# Design review: a helical minibinder against a bacterial PIN domain-containing protein

Target, a PIN domain-containing protein: MTCTFLDSGVLIAAARGEGAIAQRALAILRDPNRDFASSIFLKLEVLPKAIYNSRNSEVRFYKAYFDAVSYWAENIDQIIQNAYREVSESGLGAMDALHVAAAVLVGAEEFITNEKLEKSIHRTESIPVISIRYVWQYFSRNATVDTGSLRSSTATA

Starting binder, 89 residues: MIKKVKKIKKKFKRKLKELINSNPKSQEEFFKKLRPIEREFKRNLKNALKEYDESGENDKDVYDEFDELMEENDEDFVKDYEKQIKKYQ

This is the structural model for those sequences.
């Protein structure tokens, strides 16, 4: 079992359900060898906005995901302190730093993102960051084969 | 940066071809050998990006060309990967 922390971009890709990136995100969520970890900061990032925009299928998807999370990073003060350090040392954006800090605190073994390599999330040295945007990284880390997820995405930033 | 990224991409492609030509006996063996090649590739790309970021130039056209090189790499990888994985299925 691998303890996995997802960023918001992965959840959003899975929830909206289009293309190779979505198929890779869904394959991760269905992986029987992964347990998921999260925090209230990720929930705050994705769930209230989906409710505000009346995106009912997304709301149901996010609620189902969070109900299935096995490990919650709960020490808010420590998350914030560690996020401050992540920003100071690696230049992450504030939300990304909160997510990385939460992932490290809860003992996640990997952090999965949909971000391009030039984005600041990849600068952190605190946890292995894996991007589903790149086929070469995705398949080197995921043994499950789904021919639909083998196609390179034509989506660009 | 772009010249350096092209060299890193060429090295990754060479190592991937060498792995495939060694004809790993199983999917497990293939992935076991692929992982360090992937780690080296990512590490070298991150270092190249870090050096460019620290230079202060941050030209959008350079990042766009980097993205194009990564797209080309994904296309090449898919072809080789798909062919190899089908041998185990």
């Amino acid at each position: 079992m691998t303890c996995t922390f997802l960023d918001s971009g992965v959840l959003i890709a899975a929830a909206r359900g289009e293309g190779a990136i979505a198929q890779r995100a869904l394959a991760i969520l269905r992986d029987p060898n992964r347990d998921f970890a999260s925090s209230i900061f990720l929930k705050l990032e994705v769930l209230p906005k989906a409710i505000y925009n009346s995106r009912n299928s997304e709301v149901r998807f996010y609620k189902a995901y969070f109900d299935a999370v096995s490990y919650w990073a709960e020490n808010i003060d420590q998350i914030i302190q560690n996020a401050y350090r992540e920003v100071s040392e690696s230049g992450l954006g504030a939300m990304d730093a909160l997510h990385v800090a939460a992932a490290v605190l809860v003992g996640a073994e990997e952090f999965i993102t949909n971000e391009k390599l030039e984005k600041s999330i990849h600068r952190t040295e605190s946890i292995p960051v894996i991007s589903i945007r790149y086929v070469w990284q995705y398949f080197s880390r995921n043994a499950t084969v789904d021919t639909g997820s083998l196609r390179s995405s034509t989506a660009t930033a | 940066m772009i010249k350096k990224v092209k060299k890193i991409k060429k090295k990754f492609k060479r190592k991937l071809k060498e792995l495939i030509n060694s004809n790993p006996k199983s999917q497990e063996e293939f992935f076991k050998k692929l992982r360090p090649i992937e780690r080296e590739f990512k590490r070298n790309l991150k270092n190249a990006l870090k050096e460019y970021d620290e230079s202060g130039e941050n030209d959008k056209d350079v990042y766009d060309e980097f993205d194009e090189l990564m797209e080309e790499n994904d296309e090449d990888f898919v072809k080789d990967y798909e062919k190899q994985i089908k041998k185990y299925q």

The site on the target ran from a largely charged region (K116, L117, E118, H122, R123), through hydrophobic Y134, V135, W136 and F139, to V145 and L150. The binder faced it mainly with helices 2 and 3. Below, every residue numbered above 89 belongs to the target.

All structures and binding outcomes here were computed, and none was measured. Each design was built on the best one so far, called the reference, and compared with it.

## Contacts along helices 2 and 3

The likely effect of D74N+Y81F was stronger predicted binding. On helix 3, D74 had hydrogen-bonded to the backbone of target V135, and N74 reached that of R133 as well. F81 kept the tyrosine's contacts with F139 and L150 and added V145. Either an amide that can donate hydrogen bonds or a less polar ring could have helped, and both were carried forward.

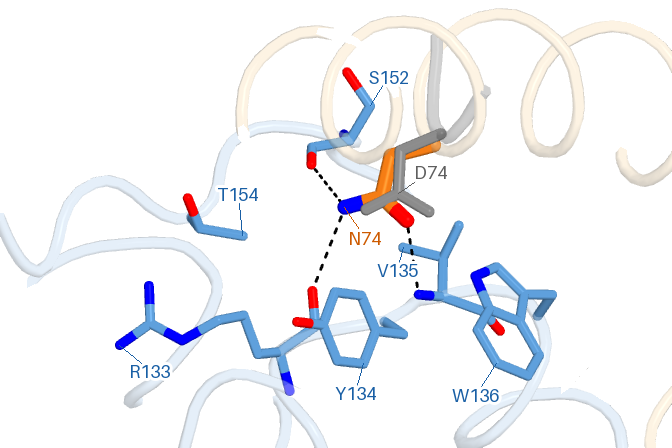
D74N beside target R133, Y134 and V135, with the old side chain gray, the new one orange and target residues blue. Here and below, any dashes link polar atoms that lie close in one sampled model; the text follows the consensus of the predictions, so the two can differ.

For E38A+D53R, computed binding was higher. On helix 2, E38 had lain against target W136, Q137 and S140, whereas alanine only grazed W136 and S140. R53 rested against target R123, replacing a salt bridge with neighboring positive charges. These contacts did not readily explain the gain. This design became the reference.

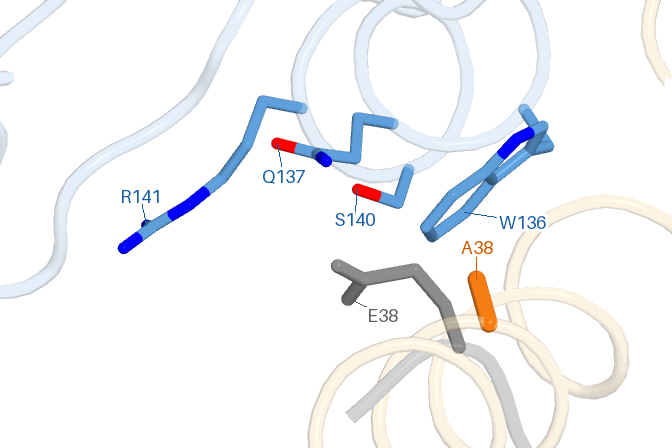
E38A with target W136, Q137, S140 and R141.

Following K46Q+E75Q, the modeled complex was about equally stable. Q46 preserved the lysine's hydrogen bond to the backbone of target H122, suggesting that this bond needed no charge. Position 75, on helix 3, exchanged target S152 for T156. Neither change was kept.

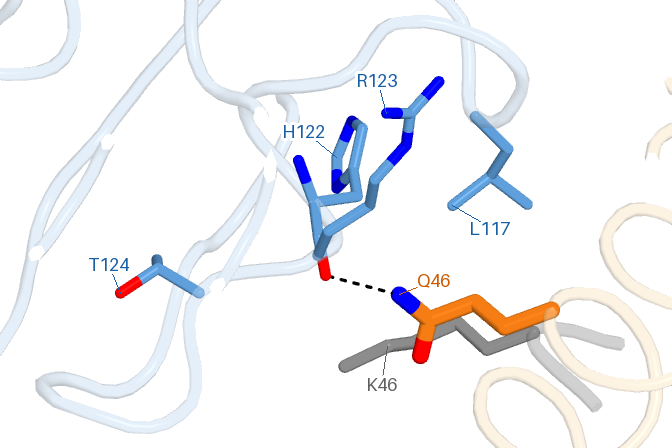
K46Q near target L117, H122 and R123.

In the event of L45D+M70Y, affinity was expected to decrease sharply. L45 had covered target L117 and W136, and M70 had met Y134. The variant could not be placed reliably on the target. Burying a carboxylate among hydrophobic groups was a plausible cause, though a bulky tyrosine might also have interfered.

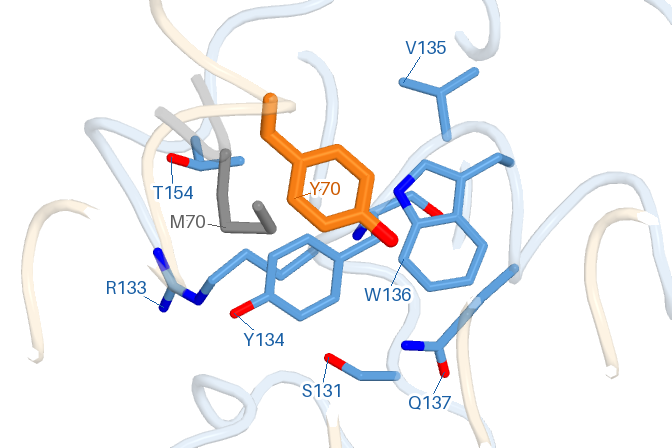
M70Y near target Y134, V135 and W136, with the variant laid onto the earlier design's pose.

## Around target V135 and L150

What was modeled next was F77L, and it appeared to leave binding essentially unaffected. From helix 3, leucine touched target V135 and W136 as phenylalanine had, so a smaller hydrophobic group seemed sufficient in this setting. The reference retained F77.

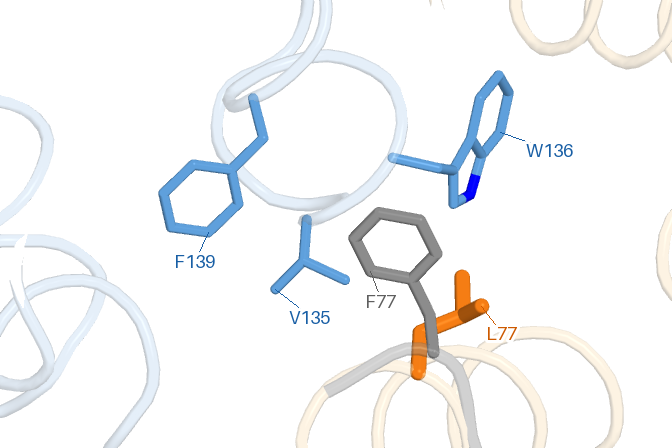
F77L with target V135, W136 and F139.

Predicted binding by the R35S+N74M variant trailed that of the reference by a wide margin. On helix 2, serine lost the arginine's hydrogen bond to the backbone of target S140. M74 lay against Y134 and V135 but gave up the asparagine's bonds to the backbones of R133, V135 and S152. Nonpolar contact apparently could not replace these polar anchors, although the two losses were not separated.

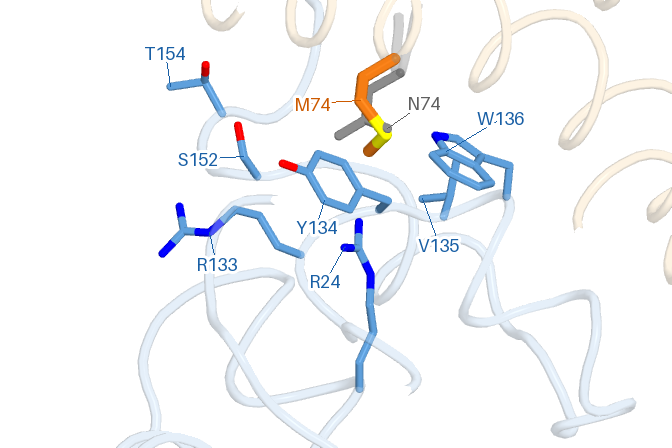
N74M among target R133, Y134, V135 and S152.

The likely effect of D67S+F81Y was weaker modeled binding. On helix 3, S67 offered target K116 a hydrogen bond in place of a salt bridge. Tyrosine at 81 still met F139 and L150 but missed V145. Either the lost charge pair or the poorer hydrophobic fit could have been responsible.

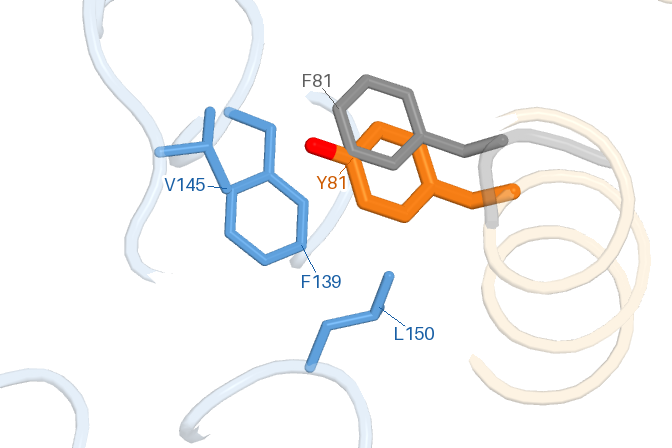
F81Y with target F139, V145 and L150.

For F81R, predicted binding was lower. Phenylalanine had nestled among target F139, V145 and L150, while arginine merely brushed L150. This single change suggested that the patch suited a nonpolar ring better than a flexible, charged side chain.

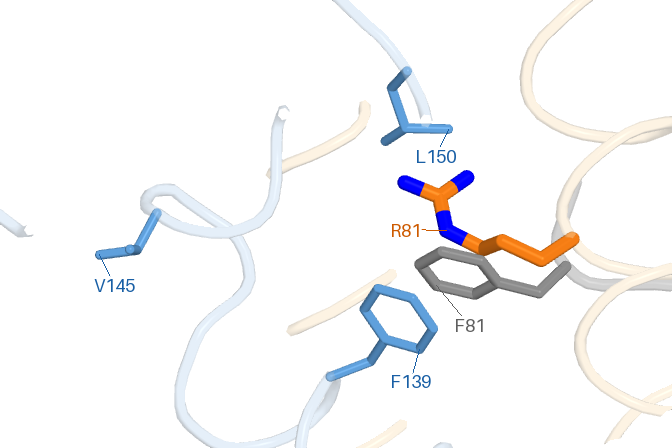
F81R beside target F139, V145 and L150.

Following F66K+V78Y, the complex was computed to be far less stable. On helix 3, F66 had contacted target L117, and V78 had fitted against V135, L150 and S152. No dependable binding geometry emerged, so a charge beside L117 and crowding near V135 remained only possible explanations.

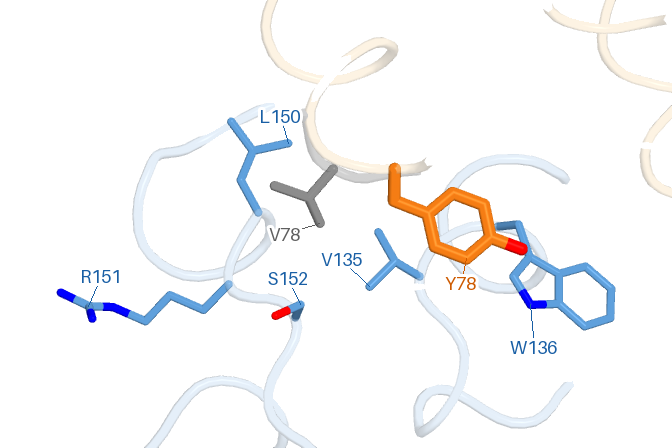
V78Y near target V135, L150 and S152, with the variant laid onto the earlier design's pose.

## Around target W136

In the event of A38I, affinity was expected to decrease. Isoleucine pressed against target W136 and S140, which alanine had scarcely reached, but binder F12 lost W136 and K42 lost L117. The added bulk may have displaced neighboring contacts, consistent with alanine's earlier replacement of the larger glutamate.

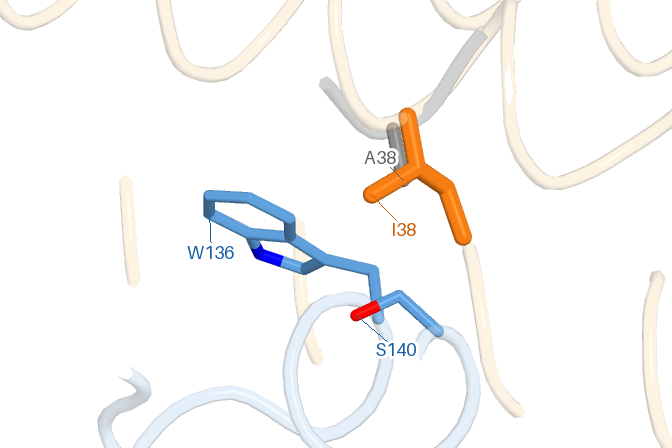
A38I with target W136 and S140.

The next change modeled was F77I, and it appeared to leave binding about the same. Like leucine, isoleucine maintained the contacts with target V135 and W136, probably by supplying a comparable nonpolar surface. F77 again stayed.

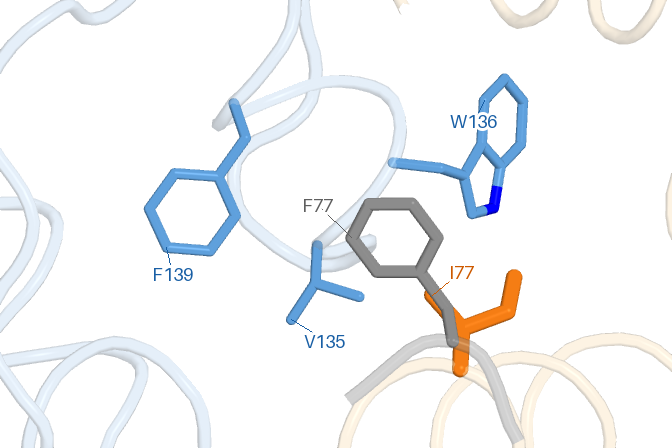
F77I beside target V135, W136 and F139.

Computed binding by the K42I variant fell behind that of the reference. From helix 2, lysine had lain along target L117, W136 and Q137 while hydrogen-bonding to Q137 and the V129 backbone. Isoleucine kept only the L117 and W136 contacts. The position seemed to use both lysine's hydrocarbon stem and its polar tip.

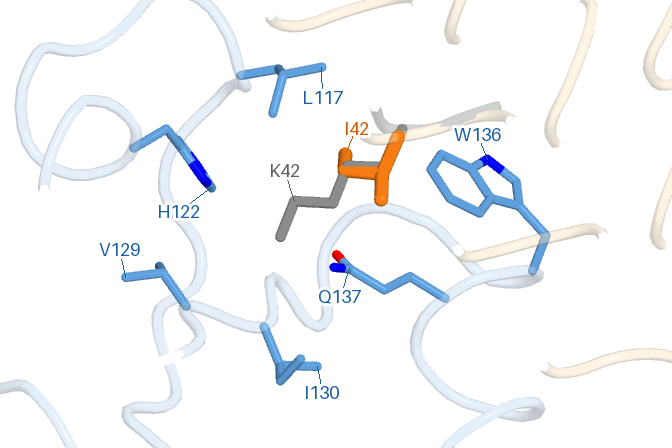
K42I among target L117, V129, W136 and Q137.

The likely effect of F41H was tighter predicted binding. Both rings touched target W136 from helix 2, so that contact did not explain the difference. Nearby, binder L34, R35 and A38 all gained contact with target F139, which suggested that the smaller ring let the helix settle differently. This design became the reference.

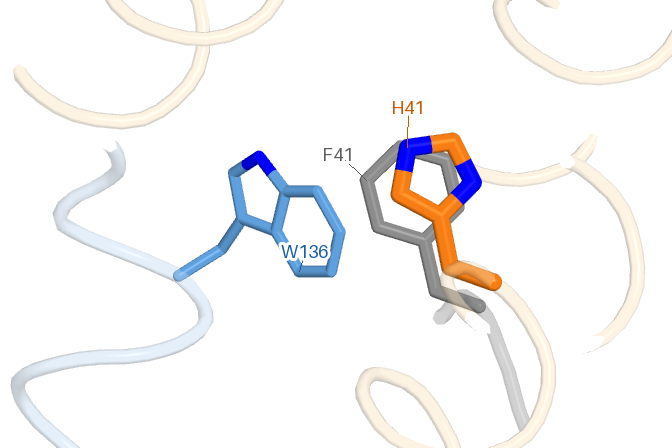
F41H next to target W136.

## Around target F139

For Q27L+L34V, modeled binding was much lower. On helix 2, Q27 had hydrogen-bonded to the backbone of target A143, whereas leucine touched T147 instead. V34 still reached F139. Binder R35 and K42 also lost their bonds to S140 and Q137, respectively, so the pair may have loosened several polar anchors together.

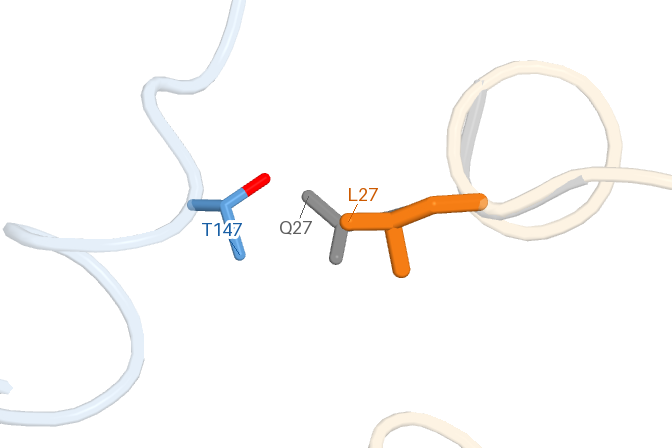
Q27L near target T147, with the old binder laid onto the new pose.

Following F31V+L49Y, the predicted complex was less stable. V31 kept target F139 but lost V145. Farther along helix 2, Y49 gained a hydrogen bond to the backbone of target E118 but gave up the leucine's contact with L117. The binder also shifted on the target, perhaps because its hydrophobic fit had changed at both positions.

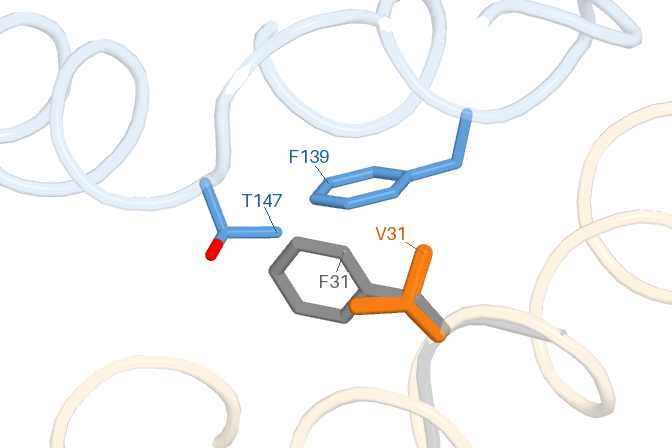
F31V near target F139 and T147, with the old binder laid onto the new pose.

With F77I made in the H41-containing reference, affinity was expected to decrease greatly. Here F77 had reached target F139 as well as V135 and W136, and isoleucine held only the latter two. Binder R35 and A38 also lost F139, and F81 lost V145. A change that had been neutral alongside F41 was thus costly alongside H41, possibly because the rearranged packing relied on the larger ring.

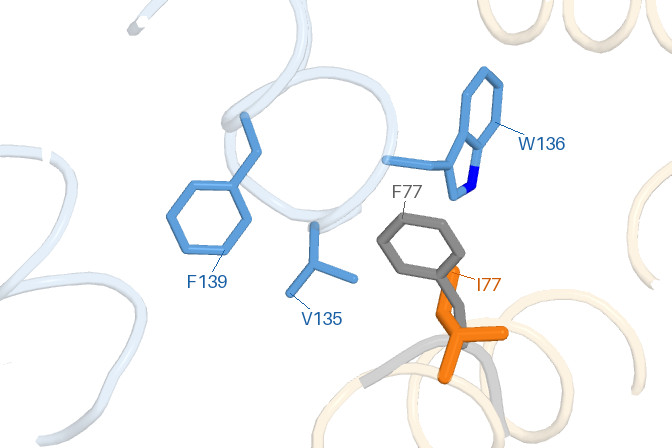
F77I with target V135, W136 and F139.

## The interface as a whole

The best design carried E38A+F41H+D53R+D74N+Y81F. It was predicted to bind far better than the start, with a confidently modeled interface.

Its sequence: MIKKVKKIKKKFKRKLKELINSNPKSQEEFFKKLRPIAREHKRNLKNALKEYRESGENDKDVYDEFDELMEENNEDFVKDFEKQIKKYQ

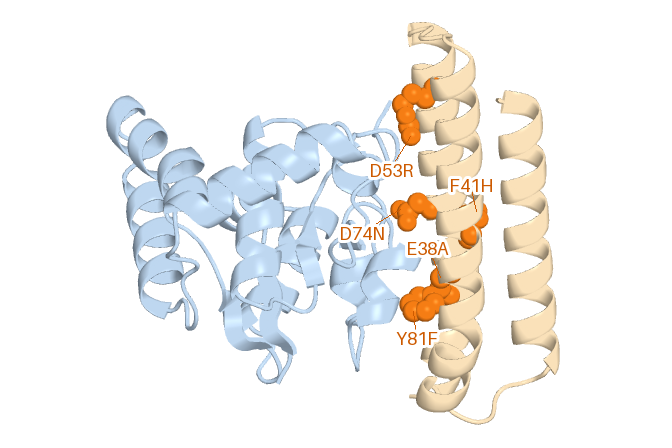
The final complex, with the target pale blue, the binder pale orange and side chains that differ from the start as orange spheres.

The predictions favored hydrophobic cover across the site: binder F31, F77 and F81 around target F139, V78 against V135 and L150, and L45, L49 and F66 on L117. Of these positions, only 77 and 81 were changed alone. Near target W136 and F139, the preference was for a small residue at 38, histidine over phenylalanine at 41 and, with H41 present, phenylalanine over isoleucine at 77.

They also favored polar side chains reaching the target's backbone, most clearly K42 and, on the evidence of paired changes, Q27, R35 and N74. An acidic D67 facing target K116 had similar paired support, while R53 was never assessed apart from A38. The changes to avoid, according to the predictions, were charges on the hydrophobic patches, extra bulk at 38, and nonpolar replacements for the backbone anchors.